# Nanobody substitutions at the interface with YoeB

The target is the putative mRNA interferase YoeB from Bacteroidota.

Target sequence: MYEVVLSKEAIEDYRELKHSHNAAFTKRIDRMLHQLEDTPTQGIGQPEPLKHQRSGYWSRRIDRPNRLVYRIDDETMTVRVESLIGHYED

Starting nanobody, numbered sequentially: QVQLVESGGGLVQAGGSLRLSCAASGFIFTNSVMAWYRQAPGKEREWVAAINGVIDSIRYADSVKGRFTISRDNAKNTVYLQMNSLKPEDTAVYYCNVKFFENPYRTGNYWGQGTQVTVSA

In silico complex, binder last:
């Protein structure tokens, strides 16, 4: 079981996405964040580990332009969410 | 400066109740995950409960579900642990913990000094 902490940027992204989208969209984001508490490598949005310069990060697809980008720290049982808006090219 | 000050511990008979408080300062309380951990003599520190200020999540260890309740008061920057139906196995030092994350170079993981809870048979 993990504690999910969002960066300042991720909190701003989260609030912006909830403000600018409908309830179904925000429910999907909330479901993703709650899944990180239990199964950070499994769930909706096709979780995948990132490679190369982003090694150690994970990504889930929120929608076409937006990705949930996070790191998993098994030593502290923590998931650190870095951003939700935008995505990097693979 | 981050400060966490626990209070409310003490000696109680089995079946009794206690309410722990953790007064917090030095960080954005609503943007943090506040948790209670406990450590019995000779054992490793174990997670008890957590309350997440951002994603509105409250979670409990299986050993305390239905007996313990975590809550927070944003106006007082305080997290509580209401402990009911206490058992001798609940005897431990209880620690308040905060985790927060500003950016990859600034993370916070801070602990209070702990408060002793002793449950007599």
């Amino acid at each position: 079981m993990y504690e999910v902490v969002l960066s300042k940027e991720a909190i701003e992204d989260y609030r912006e996405l909830k403000h600018s989208h409908n309830a179904a969209f925000t429910k999907r984001i909330d479901r993703m964040l709650h899944q990180l508490e239990d199964t950070p490598t499994q769930g909706i949005g096709q979780p995948e580990p990132l490679k190369h310069q982003r090694s150690g990060y994970w990504s889930r697809r929120i929608d076409r332009p937006n990705r949930l980008v996070y790191r998993i720290d098994d030593e502290t049982m923590t998931v650190r969410v870095e951003s939700l808006i935008g995505h990097y090219e693979d | 400066q981050v400060q966490l000050v626990e209070s409310g511990g003490g000696l109680v008979q089995a079946g009794g109740s206690l309410r722990l408080s953790c007064a917090a300062s030095g960080f954005i309380f609503t943007n943090s995950v506040m948790a209670w951990y406990r450590q019995a003599p000779g054992k490793e520190r174990e997670w008890v409960a957590a309350i997440n200020g951002v994603i509105d999540s409250i979670r409990y260890a299986d050993s305390v579900k239905g007996r313990f309740t975590i809550s927070r008061d944003n106006a007082k920057n305080t997290v509580y642990l209401q402990m009911n139906s206490l058992k001798p196995e609940d005897t431990a030092v209880y620690y308040c913990n905060v985790k927060f994350f500003e950016n990859p170079y600034r993370t916070g993981n801070y602990w209070g000094q702990g408060t002793q809870v002793t449950v007599s048979a």

All structures and effects of sequence changes here are inferred from computed predictions, not measured.

## CDR2 and CDR3 along the target's strands

The first candidate combines N52A and F101Y. Binder N52, in CDR2, hydrogen-bonds to the backbone of target V4, while F101, in CDR3, lies across target V5, L6, S7, R80, V81 and E82. The predicted binding outlook is negative. Y101 adds a hydrogen bond to target E82 but leaves L6 and V81, and A52 makes no stable contact. Losing the backbone bond may outweigh the new one, and the starting design remains the parent sequence.

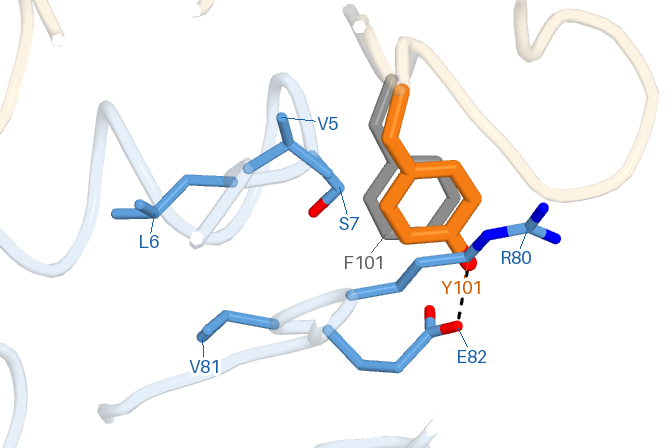
F101Y beside target V5, R80 and E82, with the old side chain gray, the new one orange and target residues blue. In every panel, a dashed line is a polar contact in that particular model; only those that persist from model to model count as bonds in the text.

Next come V33L and K99M. V33, in CDR1, rests on target E3 and V5, and K99, in CDR3, touches T78 and forms a salt bridge with E3. The resulting binder is predicted to grip far less firmly than the parent. M99 keeps both neighbors without the charge, L33 loses target V5, and binder E102 loses its backbone bond to target K8. The larger leucine may disturb the fit, but either substitution could be responsible.

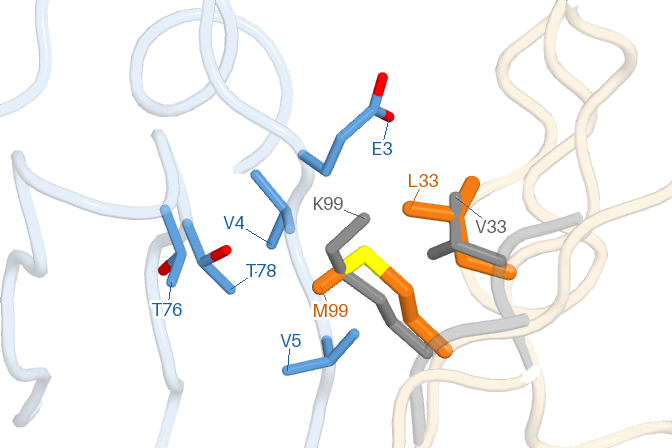
K99M and V33L near target E3, V5 and T78.

R59L and K99D replace CDR2's R59, which contacts target M1, bonds to the Y2 backbone and pairs with E37, and the lysine paired with target E3. This binder is predicted to underperform the parent badly. No reliable pose emerges. Plausibly, removing positive charges and placing an aspartate by target E3 suits this acidic surface poorly.

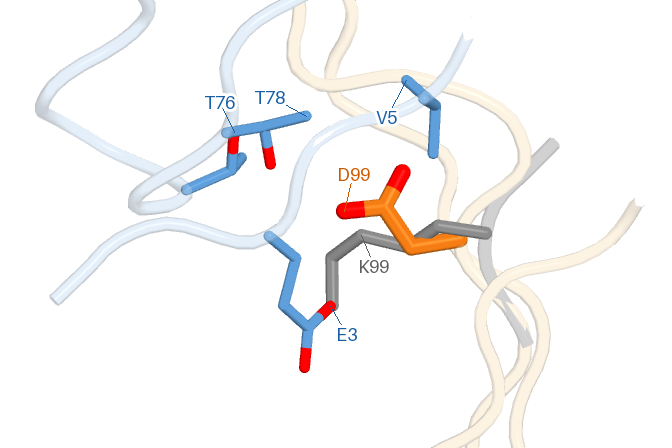
K99D laid onto the parent's pose, near target E3, V5 and T78.

## CDR1 and CDR2 beside the helices

T30S in CDR1 and G53L in CDR2 change residues that have no stable target contact. The predicted outlook is positive, and both substitutions enter the parent sequence. S30 only grazes target R15, and L53 makes no lasting contact, so the gain is probably indirect. Binder I55 gains target Y14 while losing E37 and its backbone bond to H34, and the backbones of binder N103 and P104 now bond to target R80.

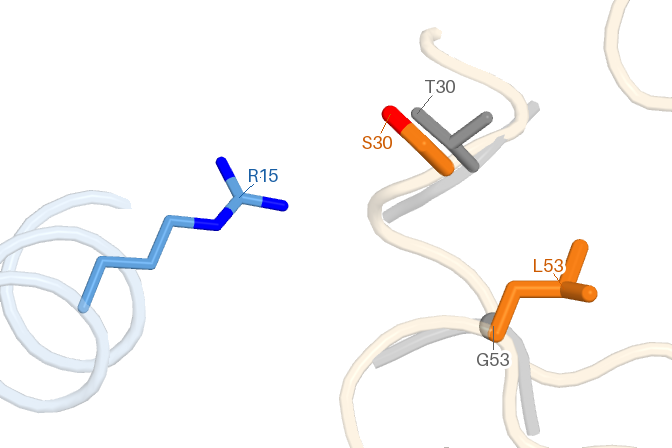
T30S and G53L, shown with target R15.

The next candidate carries V33G and R59P. In the updated parent, V33 touches target E3, and R59 touches M1 and forms salt bridges with E37 and D38. The modelled grip is far weaker. The complex has no dependable pose. Glycine removes a side chain, while proline removes the charge and restricts the backbone, so the binder's own shape may suffer too.

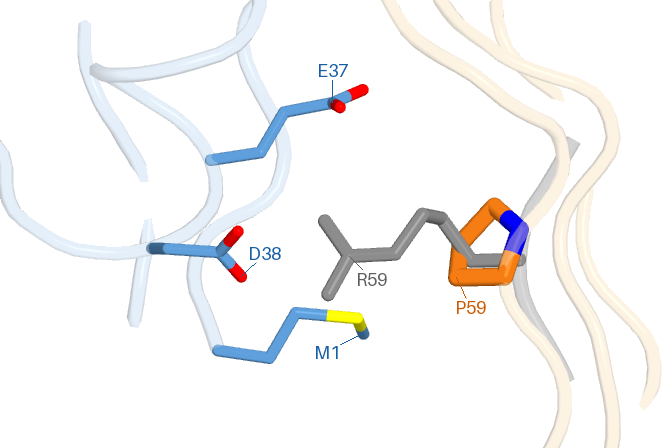
R59P laid onto the parent's pose, near target M1, E37 and D38.

N52V and Y105D replace the asparagine bonded to the target V4 backbone and a CDR3 tyrosine that brushes target R80. This binder is expected to fall far behind the parent. V52 only skims target V4, L6 and E37, and D105 forms no salt bridge with R80. Valine's side chain cannot hydrogen-bond, which may matter here as it might for alanine.

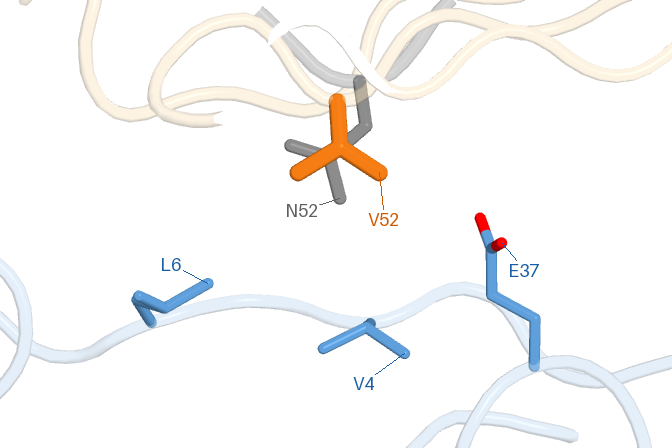
N52V among target V4, L6 and E37.

## The CDR3 loop around target R80

F100D and R106W both lie in CDR3, where F100 grazes target V5 and the R106 backbone bonds to target R80. The predicted outlook is strongly negative. D100 hardly reaches R80, W106 has no stable contact, and binder F101 loses target L6 and S7. These substitutions may change how the loop presents its other residues.

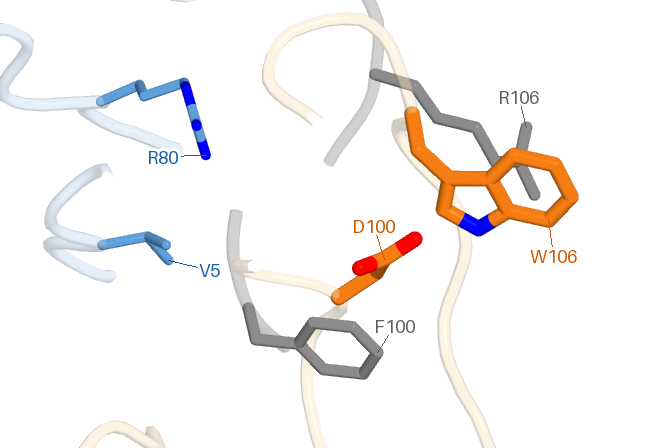
R106W and F100D near target V5 and R80.

F100P and Y105L replace aromatics that lightly touch target V5 and R80, respectively. They yield a binder with a much weaker predicted grip. Neither new residue holds a contact, and binder F101 loses target R80 and E82. A residue with little direct contact may still support the loop's shape.

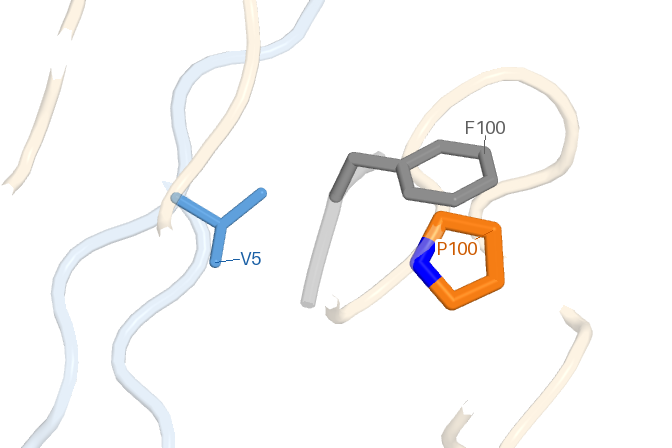
F100P beside target V5.

S57A removes a CDR2 hydroxyl bonded to target E37, and F100D again replaces the ring near target V5. The binder is predicted to trail the parent by a wide margin. Neither new residue makes a stable contact, and binder F101 loses target R80. Every candidate replacing F100 fares badly, which suggests a supporting role, although none changes it alone.

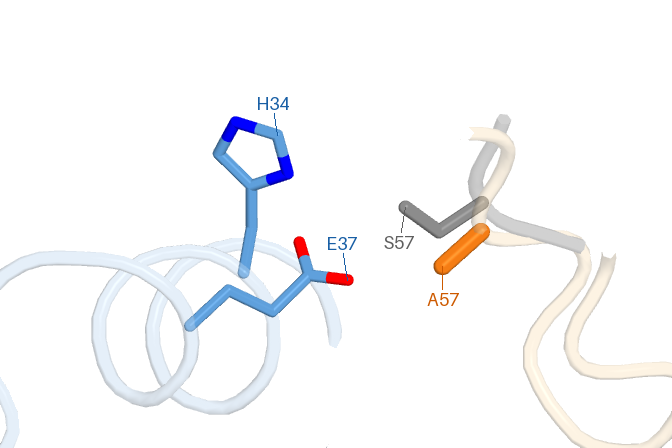
S57A near target H34 and E37.

## The helix face and the neighboring strands

S57L and F101T change the serine bonded to target E37 and the ring now covering target L6, S7, R80 and E82. The predicted outlook is neutral, and the parent stays. L57 rests against target H34 and E37, while T101 keeps S7 and R80 and hydrogen-bonds to the L6 backbone. The new interactions may offset the lost ones, so neither the serine nor the ring appears indispensable.

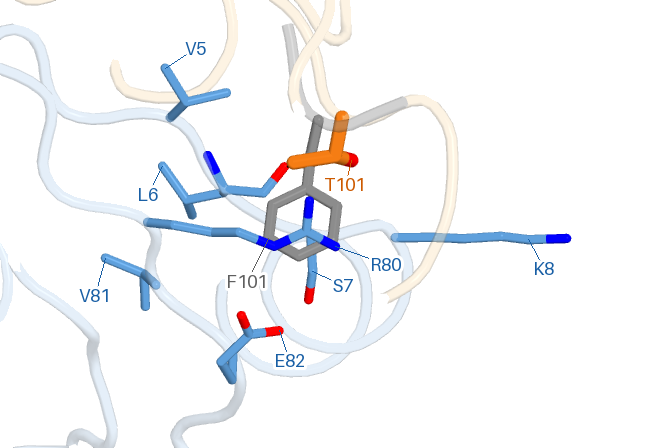
F101T near target L6, S7 and R80.

N31Y and N52M alter a CDR1 residue lying on target I11 and the asparagine bonded to target V4. The computed grip is far weaker than the parent's. Y31 reaches target K8 as well as I11, and M52 sits against V4 and E37 without the backbone bond. Added bulk apparently does not replace that polar link, though the tyrosine could also be costly.

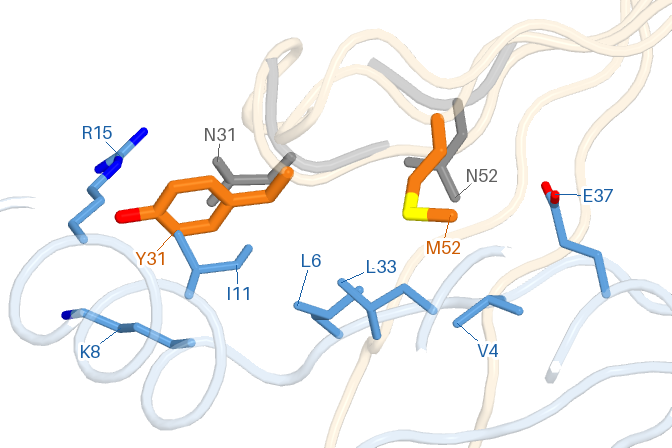
N31Y and N52M with target V4, K8, I11 and E37.

R59F and N103D replace the arginine paired with target E37 and D38 and a CDR3 asparagine whose backbone bonds to target R80. This binder is predicted to fall well short of the parent. F59 touches E37 without any salt bridge, and D103 has no stable contact. Lost charge pairing is a plausible cause, as is the loosening of CDR3 from R80.

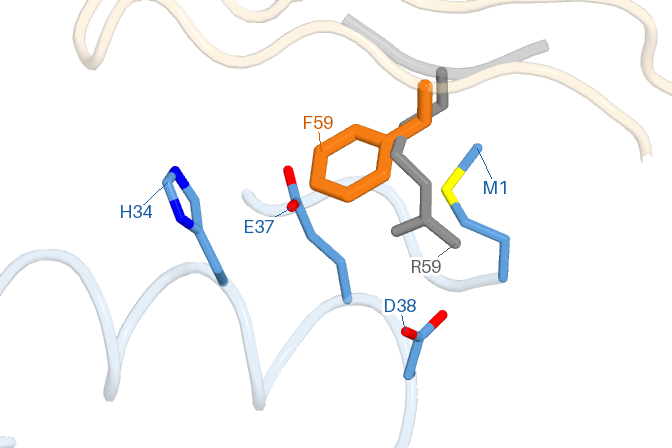
R59F near target M1, E37 and D38.

## The patch between target V5 and E82

V33P and F101L change the valine on target E3 and the ring spanning target L6 to E82 across the strands. The predicted outlook is negative. P33 touches target E3 and V5, while L101 contacts V5, S7 and R80 but not L6 or E82. Leucine may cover this broad patch less well than a ring.

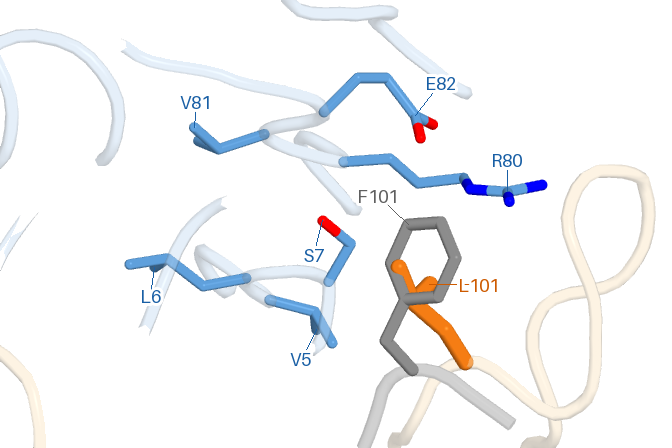
F101L near target V5, S7, R80 and E82.

F101L replaces the same ring again, now alongside T107R, which changes a CDR3 threonine hydrogen-bonded to target R80. The modelled grip is weaker than the parent's. R107 contacts target T76 and T78 instead, bonding to T78, and L101 again misses E82. Leucine offers neither a ring's reach nor threonine's hydrogen bond, which could explain both setbacks.

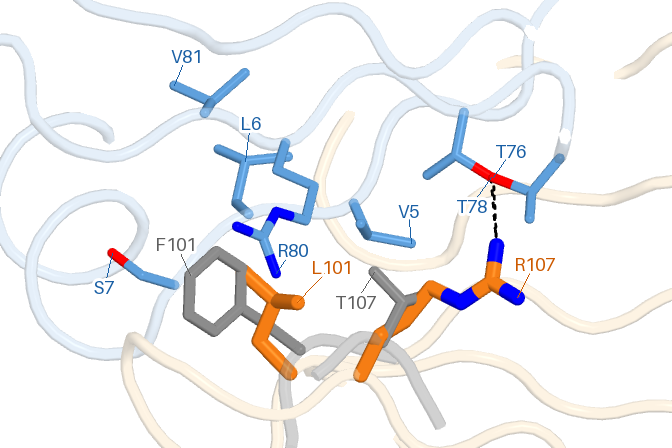
F101L and T107R with target V5, T76, T78 and R80.

I55L and F101K replace the CDR2 isoleucine on target Y14, L33 and H34 and the ring over target R80 and E82. The binder is expected to underperform the parent severely. L55 trades target H34 for V4 and L6. K101 forms a salt bridge with E82 but sits close to the positive R80, which loses its bonds to the binder backbone at N103, P104 and R106. Repulsion is a likely contributor.

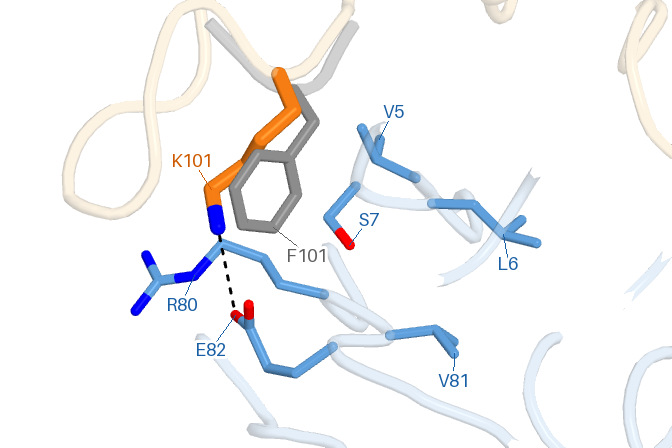
K101 from the F101K substitution, near target S7, R80 and E82.

## Side chains facing target Y14, E3 and E82

I55L is next paired with K99L. I55 lies on target Y14, L33 and H34, and K99 touches target E3 and T78, without a salt bridge in this parent. The predicted outlook is neutral, so neither substitution is kept. L55 contacts target L6, Y14 and L33, and L99 stays on E3. Both leucines seem tolerated, which points toward F101K as the previous candidate's main problem.

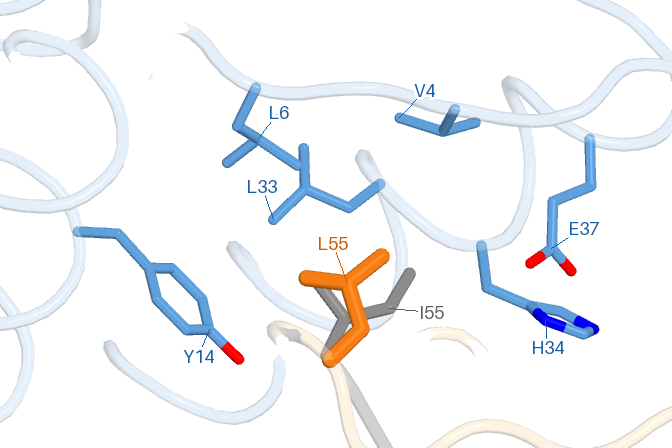
I55L near target L6, Y14, L33 and H34.

K99L and F101Y change the lysine on target E3 and T78 and the phenylalanine on target L6, S7, R80 and E82. They yield a binder predicted to grip more firmly, and it becomes the parent sequence. L99 keeps the lysine's contacts, while Y101 keeps the ring's, adds V5 and hydrogen-bonds to E82. Binder Y105 also gains target R71, and T107 gains T78. Tyrosine plausibly combines coverage with a useful hydroxyl, but its contribution is not isolated. Its earlier setback came with N52A, whereas N52 is intact here.

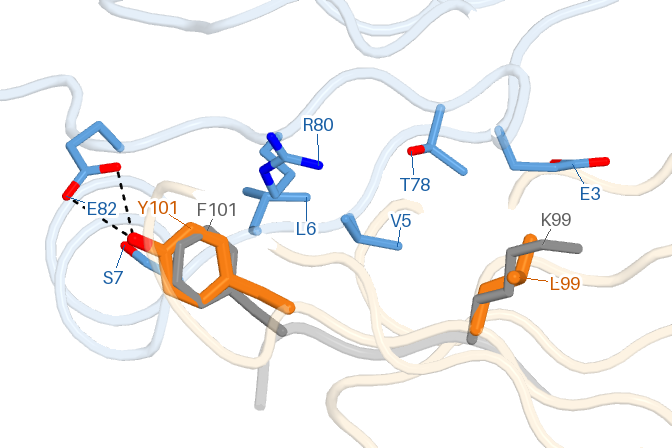
F101Y and K99L with target E3, V5, T78, R80 and E82.

R59Y and Y101Q replace the arginine that now pairs with target E3 and touches E37, and the tyrosine that covers the strands and bonds to target E82. This binder is predicted to lag far behind the parent. No trustworthy pose is found, perhaps because charge pairing and ring packing disappear together.

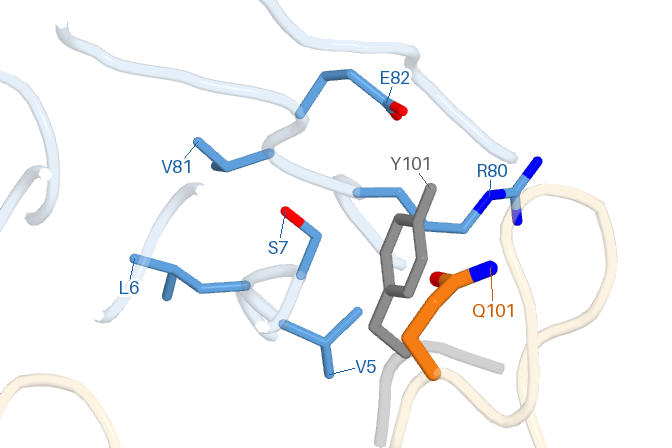
Y101Q laid onto the parent's pose, near target V5, R80 and E82.

## The whole interface

The best design carries T30S, G53L, K99L and F101Y. It is predicted to bind far better than the starting nanobody, with a confidently modelled interface.

Final sequence: QVQLVESGGGLVQAGGSLRLSCAASGFIFSNSVMAWYRQAPGKEREWVAAINLVIDSIRYADSVKGRFTISRDNAKNTVYLQMNSLKPEDTAVYYCNVLFYENPYRTGNYWGQGTQVTVSA

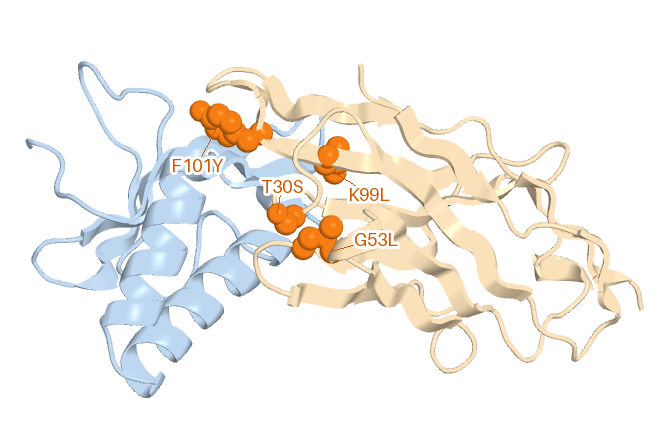
The final complex, with the target pale blue, the binder pale orange and side chains that differ from the start as orange spheres.

The predictions favor a binder that engages both the target's helices and its strands. On the helix side, that means hydrophobic residues at binder positions 54 and 55, covering target L6, I11, Y14 and L33, with N31 on I11. They also favor N52 for its bond to the target V4 backbone, V33 against E3, and a positive R59 among the acidic E3, E37 and D38. Every candidate replacing one of those three is predicted to bind worse, though always with a second substitution present. Position 57 appears to accept either a hydroxyl for target E37 or a leucine against the helix.

On the strands, the favored combination is leucine at binder 99 and tyrosine at 101, whose ring covers the patch while its hydroxyl reaches target E82. Binder P104 and T107 bond to target R80, and F100 and Y105 seem worth keeping to support the loop. The predictions argue against a positive charge at 101 beside target R80, an acid at 99 beside target E3, and swapping N52 or R59 for side chains that offer only packing.